Antibody variants against 6-carboxy-5,6,7,8-tetrahydropterin synthase

Our target was 6-carboxy-5,6,7,8-tetrahydropterin synthase, an enzyme from bacteria of the phylum Gemmatimonadota. The site in question was a patch of loops and neighbouring helices. Every structure and outcome here was computed, and nothing was measured.

The target sequence: MDERMVYTVSAQAHYDAAHFLRNYDGKCAQLHGHRYVVEVAVQSEELDESGIAFDFVDLKAHLRDLAGMLDHQNLNDLAPFREVETSAENQAAWFYRELKARLPEKLAGGLLYARVWETPTNWAQYGPAHAPLPASRTFPVD

The starting binder, an antibody Fv: VH: QITLKESGPTLVKPTQTLTLTCTVSGFSLTSHNVHWIRQPPGKALEWLGVIHHNGYKYYNAAFMSRLTITKDNSKNQVVLTMNNMDPVDTATYYCARLDYIVGYFLYWGQGTLVTVSS VL: DIQMTQSPSSLSASVGDRVTITCKASQDIFFYLAWYQQKPGKAPKLLIYDATNRATGVPDRFSGSGYGTDFTFTISSLQPEDIATYFCQQDWKDPLTFGQGTKLEIK

Backbone model:
Amino acid sequence: MDERMVYTVSAQAHYDAAHFLRNYDGKCAQLHGHRYVVEVAVQSEELDESGIAFDFVDLKAHLRDLAGMLDHQNLNDLAPFREVETSAENQAAWFYRELKARLPEKLAGGLLYARVWETPTNWAQYGPAHAPLPASRTFPVD
Amino acid sequence: QITLKESGPTLVKPTQTLTLTCTVSGFSLTSHNVHWIRQPPGKALEWLGVIHHNGYKYYNAAFMSRLTITKDNSKNQVVLTMNNMDPVDTATYYCARLDYIVGYFLYWGQGTLVTVSS
Amino acid sequence: DIQMTQSPSSLSASVGDRVTITCKASQDIFFYLAWYQQKPGKAPKLLIYDATNRATGVPDRFSGSGYGTDFTFTISSLQPEDIATYFCQQDWKDPLTFGQGTKLEIK
């Protein structure tokens, strides 16, 4: 019985944004800011002729473009959050959907998750129901 | 069938308060947001504000000092109130709703022309 | 606020002509742009959303292109029923803002 083996590659980007939750009672209902880190992962069964599952440069460029759309913004003013709250959960869903739409079909088919870190220890993730959890509970810091 | 219809006065005098009612059908105000947009004669459309399904309101800063949007979910009504009307506020006023799939204004009321003059 | 500037403000063309209207945003709106048609006395009608997608029931002669700040709306072969004012709307950032419109006439 053959065990299926895959390669998994990830990329991260960060953005600084302000927001508040419209439907929340507590300090998250007031405008406040975070340094967000977004992480995505893609899997592939194959490597290309250079021994690469896919080009990190391309994945990271798309992720940086999306993160740049939110950077230095009040998220409550932006289209992605006009109809939904600005929670880390909804941010993760937005990154996943936008990446899936932008990535070449080969990469989009392997997109496992988008994960948004609101703090070094708190994150929310969107993706297929059996997507892997992070190996570490914190994102890398210097 | 989704419909929106504006009703209210067509003539107001300067300094008076305008009140317009948008009556909706084919969707619930507890699940959709309703926007107000106006168009001065021969000029660009101006977005005035929105009332969210949960009651949250967001107004264009240019109008927020004199604009109030309220609703009654059970009556399917959204109400625009604008204080201190001026002749420059003469416009056709629309209520409109986004389509949740396309994300833009697919559903508009027919509009009501409000003239502000003495 | 994001300013939307259309060009030209009016246009006269013959049936069958290719018509092009442009819209420029004062800052990056990515693909968050719509095109509307408005006939006299009527509410606006959505033609194009997210810069390039035709709304349901909109004929193939209508198309849109662009990304970022520069956008183009095209009617590939003008028909008599296309007499209207056309305008763009950015949907990226509140407050939502509209172009001043392009009045299209048949000569």

Binder residues carry the label VH or VL, and the others belong to the target. Numbering runs sequentially along each chain and follows no antibody scheme. Each variant was built on, and compared with, the best design so far, which I call the reference.

1. With VL L96D installed, the antibody was predicted to be an inferior binder. The substitution put a charge in place of a hydrophobic side chain in CDR-L3. Neither this variant nor the starting design could be placed reliably on the target, so I have no contacts to explain the result. The start remained the reference.

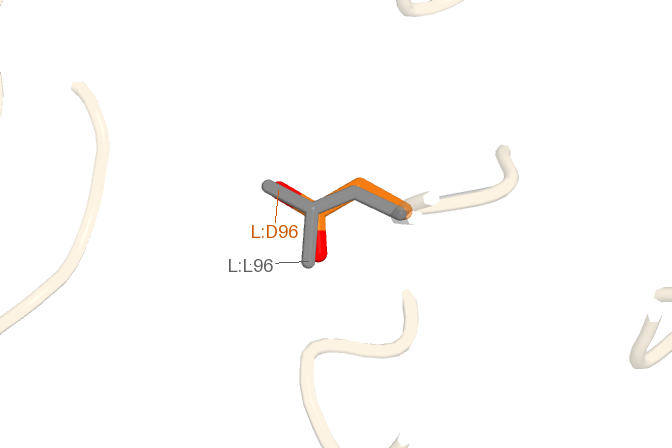
VL L96D, with the old binder laid onto the new pose, the old side chain gray and the new one orange; target residues, blue in other close-ups, are too distant to appear. Each close-up shows one of several predicted models, with close polar atoms joined by dashes; a bond that most other predictions lack is treated as absent in the text.

2. Introducing VL F30Y and VL K93L lowered the predicted affinity. One added a hydroxyl to a ring in CDR-L1, and the other replaced a positive charge in CDR-L3 with a hydrocarbon. The binding mode was still uncertain, and I cannot divide the blame. Neither was kept.

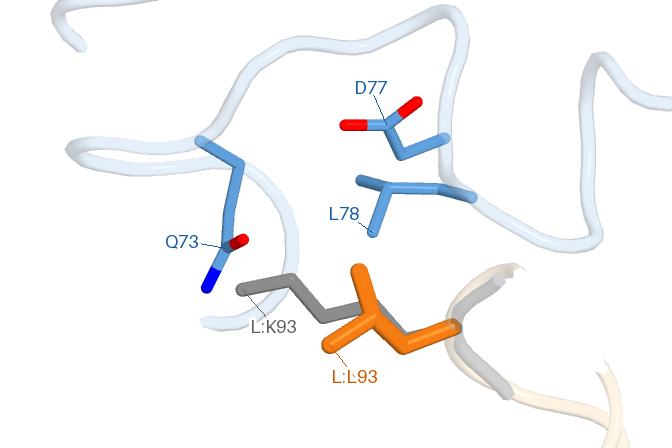
VL K93L, with target Gln73, Asp77 and Leu78.

3. The consequence of VH Y56Q with VL F30I was weakened binding in the model. Both removed aromatic rings, leaving a polar amide in CDR-H2 and a branched aliphatic group in CDR-L1. Perhaps one or both rings offered useful surface, but without a trustworthy complex that was a guess. The reference stood.

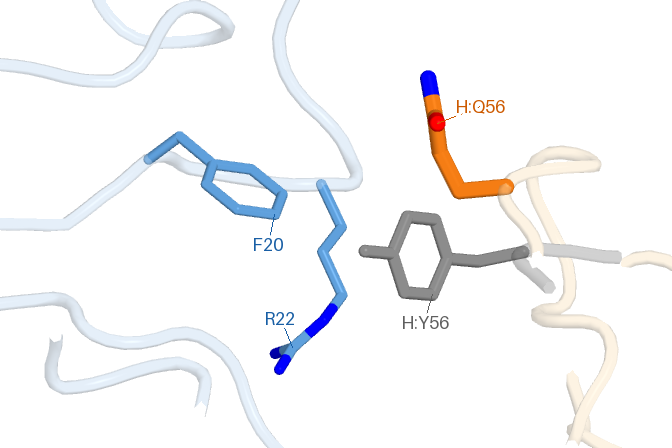
VH Y56Q, with target Phe20 and Arg22.

4. Per the model, VL D91Q probably enhanced recognition of the target, and by a large margin. The antibody now took up a well-defined position, with the backbone of VL Gln91, in CDR-L3, hydrogen-bonded to target Arg82. Notice that aspartate has the same backbone, so this bond alone did not explain the gain. My inference is that a carboxylate was costly to bury here, or disturbed the loop, whereas a neutral amide fitted. This variant became the reference.

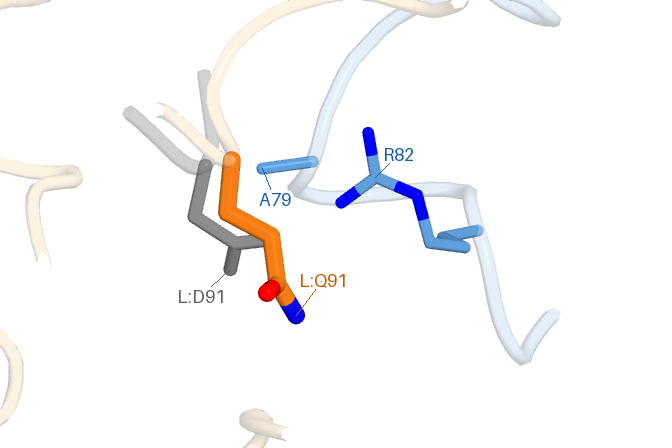
VL D91Q, with target Ala79 and Arg82.

5. VH N33Q with VL D94Y was modelled as a probable impairment. In CDR-H1, the longer amide kept its hydrogen bond to target Glu83. In CDR-L3, VL Asp94 had lain against the like-charged target Asp77 while forming a salt bridge with Arg82. Tyrosine removed that repulsion and kept the backbone bond to Asp77, but met Arg82 with only packing and a hydrogen bond.

Elsewhere, VH His52 shifted from Arg22 to Arg82, the VL Trp92 backbone gained a bond to Arg82, and VH Leu98 lost touch with Glu83. The missing salt bridge may have outweighed the gains, though neither substitution was tested alone. Both were dropped.

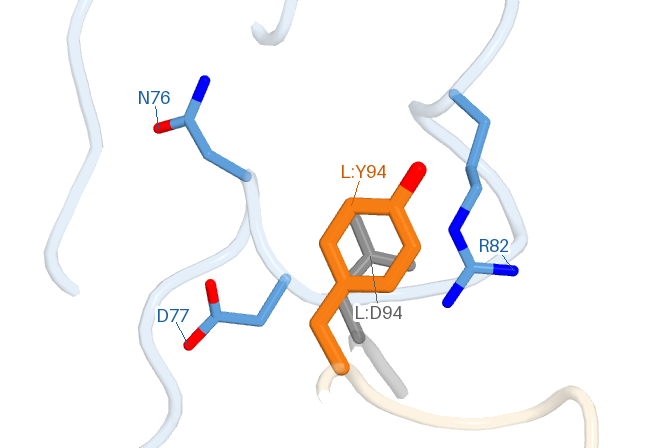
VL D94Y, with target Asn76, Asp77 and Arg82.

6. With VH Y58R installed, the antibody came out as a far inferior binder in the prediction. This CDR-H2 tyrosine had only grazed target Asp77, and you might have expected a positive charge to suit that acid. Instead, the complex lost its defined arrangement. The broad guanidinium group may have fitted poorly, but the contacts did not tell us. The reference was unchanged.

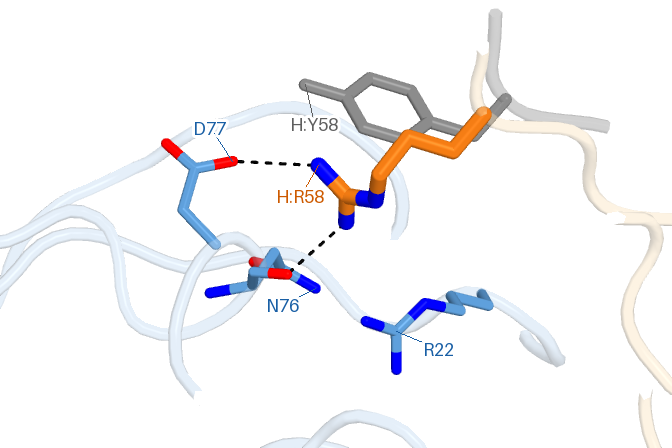
VH Y58R, with target Arg22, Asn76 and Asp77.

7. Introducing VL F30Y alone kept the predicted affinity about where it was. Either ring rested against target Met69, whose flexible, sulfur-containing side chain makes a good partner for aromatics. The hydroxyl apparently added little, and the reference retained phenylalanine.

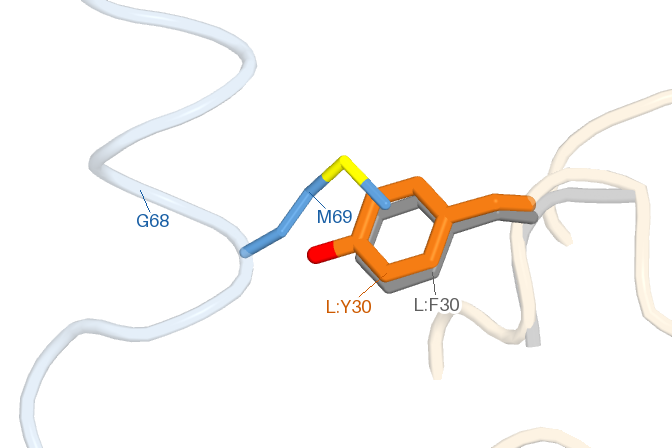
VL F30Y, with target Gly68 and Met69.

8. The consequence of VL F30Y with VL K93L, now on the reference carrying VL Gln91, was weaker predicted binding. The ring still met target Met69. VL Lys93, however, had hydrogen-bonded to Gln73 and lain against Leu78, and leucine traded both contacts for one with the charged Asp77. Since VL F30Y alone had been about neutral, losing the lysine was the likely cause. The pair was set aside.

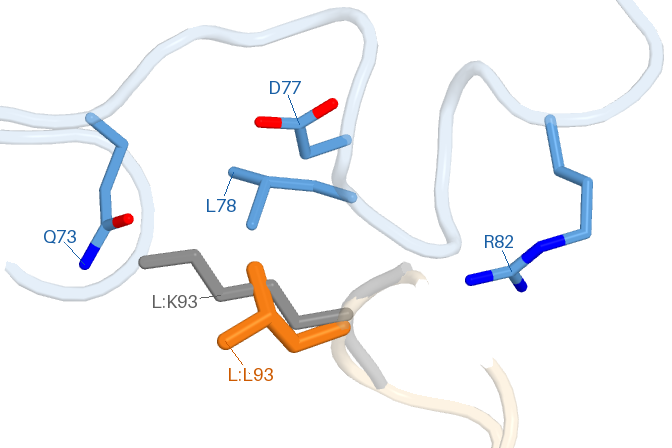
VL K93L, with target Gln73, Asp77, Leu78 and Arg82.

9. Per the model, VH G103E probably left recognition intact. Neither glycine nor glutamate at this CDR-H3 position made a lasting contact with the target, so the loop seemed to have room for a charged side chain without profiting from it. The reference kept glycine.

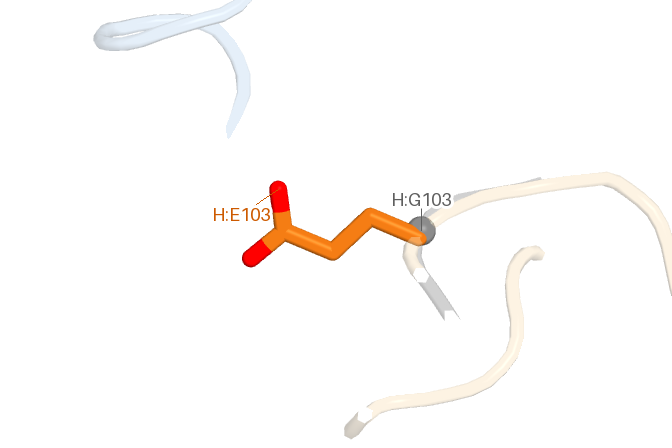
VH G103E, with no target residue near enough to be drawn.

10. VL F30V with VL Y32P was a probable impairment in the model, and a severe one. These CDR-L1 rings had leaned on target Met69 and Ala79, respectively, and without them the antibody had no dependable placement. Valine has less reach than phenylalanine, while proline restricts the backbone and removes its amide hydrogen. Either could have done the damage, and neither went forward.

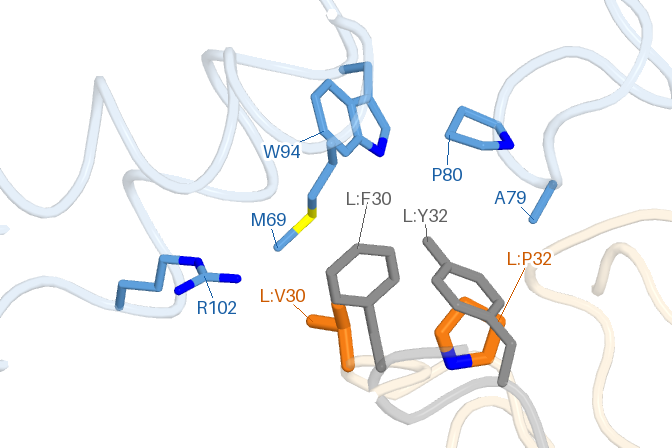
VL Y32P and VL F30V, with target Met69, Ala79, Pro80, Trp94 and Arg102.

11. With VL W92M installed, the antibody was predicted to be a far inferior binder. Consider what this CDR-L3 tryptophan had been doing: it nestled against target Met69, Leu78, Ala79 and Pro80, and its backbone hydrogen-bonded to that of Ala79. Methionine is hydrophobic too, but its slim, flexible chain presumably could not cover this patch as a flat indole did. The binding mode became uncertain, and tryptophan stayed.

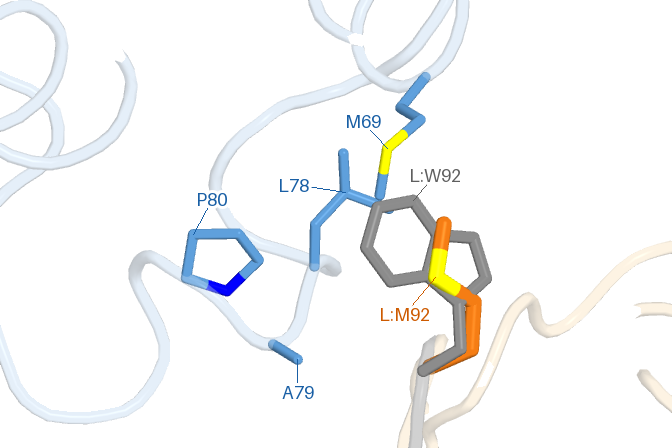
VL W92M, with the variant laid onto the earlier design's pose beside target Met69, Leu78, Ala79 and Pro80.

12. The computed consequence of VH H52F with VL Q91D was greatly weakened binding. VH His52, in CDR-H2, had rested against target Arg22, and the VL Gln91 backbone had bonded to Arg82. Afterwards, no reliable complex emerged. The returning aspartate was my main suspect, given the fourth variant, although the phenylalanine may have contributed. The reference held.

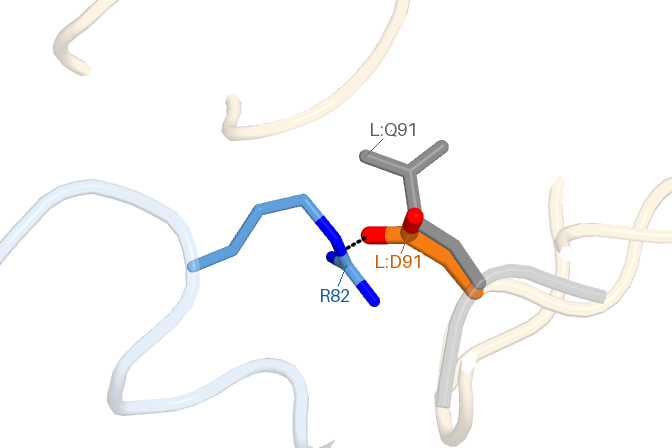
VL Q91D, with target Arg82.

13. Per the model, VH Y58K probably enhanced recognition. Where tyrosine had merely brushed target Asp77, lysine formed a salt bridge with it and donated a hydrogen bond to the backbone of Asn76. Remember that arginine had fared far worse here, so positive charge alone was not enough. I infer that lysine's compact ammonium tip fitted a geometry that guanidinium could not. This variant became the reference.

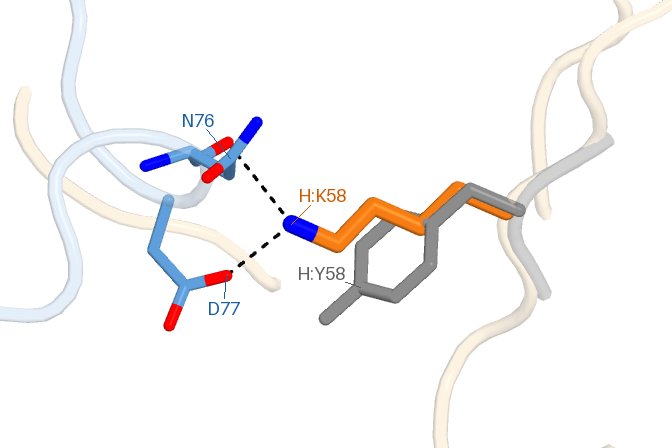
VH Y58K, with target Asn76 and Asp77.

14. VH G103E with VL F31K was modelled as a probable improvement. In CDR-L1, phenylalanine had hardly reached target Glu98, whereas lysine paired with it in a salt bridge. VH Glu103 now touched Glu83, an odd partner for another acid, and VH Asn54 gained contact with Asn23. The salt bridge was the more plausible cause, since VH G103E had made little difference on an earlier reference, but VL F31K was never tested alone. Both entered the new reference.

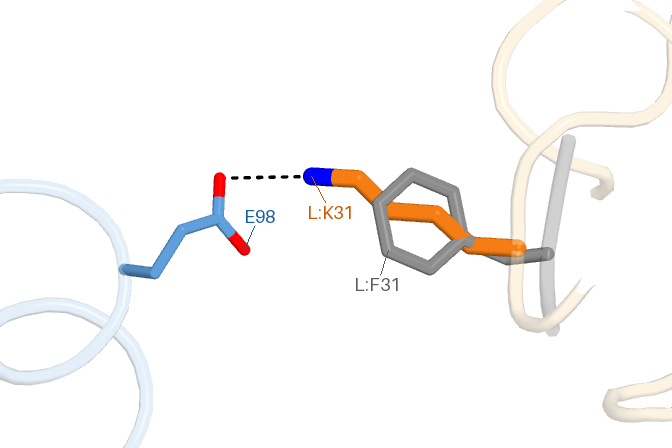
VL F31K, with target Glu98.

15. Introducing VL K31R left the predicted affinity about the same. Arginine preserved the salt bridge with target Glu98, while the contact between VH Asn54 and target Asn23 disappeared at no evident cost. In contrast to VH position 58, this position seemed to accept either basic side chain. The reference kept lysine.

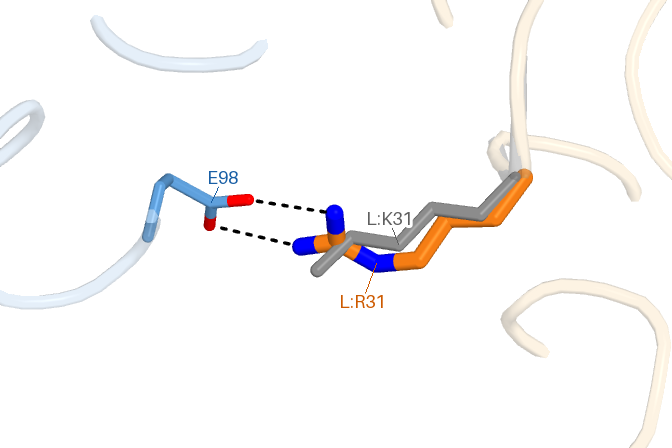
VL K31R, with target Glu98.

The best design overall was therefore the fourteenth variant, carrying VH Y58K, VH G103E, VL F31K and VL D91Q. It was predicted to bind far better than the start, through a confidently modelled interface.

Its sequence: VH: QITLKESGPTLVKPTQTLTLTCTVSGFSLTSHNVHWIRQPPGKALEWLGVIHHNGYKKYNAAFMSRLTITKDNSKNQVVLTMNNMDPVDTATYYCARLDYIVEYFLYWGQGTLVTVSS VL: DIQMTQSPSSLSASVGDRVTITCKASQDIFKYLAWYQQKPGKAPKLLIYDATNRATGVPDRFSGSGYGTDFTFTISSLQPEDIATYFCQQQWKDPLTFGQGTKLEIK

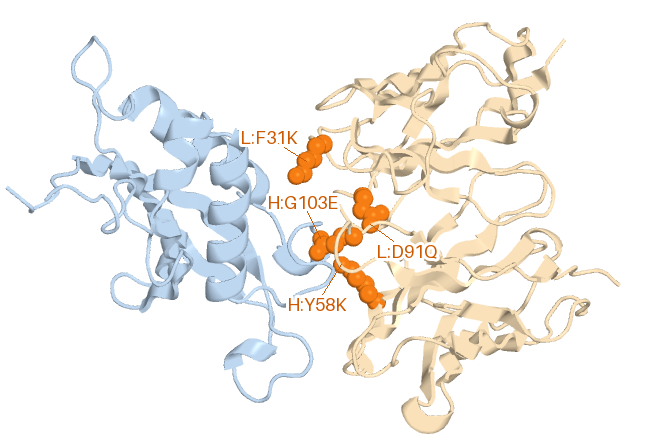
The whole final complex, with the target pale blue, the binder pale orange and the side chains that differ from the start as orange spheres.

So what did this target want from a binder? The predictions favored an interface centred on CDR-L3: neutral glutamine at VL 91, a broad tryptophan at VL 92 for the hydrophobic patch, and lysine at VL 93 for target Gln73 and Leu78. Less certainly, they favored an acid at VL 94 for Arg82.

Around that centre, they favored matching the target's acids, with lysine at VH 58 for Asp77 and probably lysine or arginine at VL 31 for Glu98. Phenylalanine and tyrosine served about equally at VL 30 against Met69. VL Tyr32 against Ala79, and VH Tyr56 against Phe20 and Arg22, also seemed worth keeping, though each was changed only alongside another residue.

The predictions argued against aspartate at VL 91 or VL 96, arginine at VH 58, methionine at VL 92, leucine at VL 93, and exchanging the CDR-L1 rings for valine and proline together. Above all, they favored side chains that appeared to suit the site in shape as well as in charge or hydrophobicity.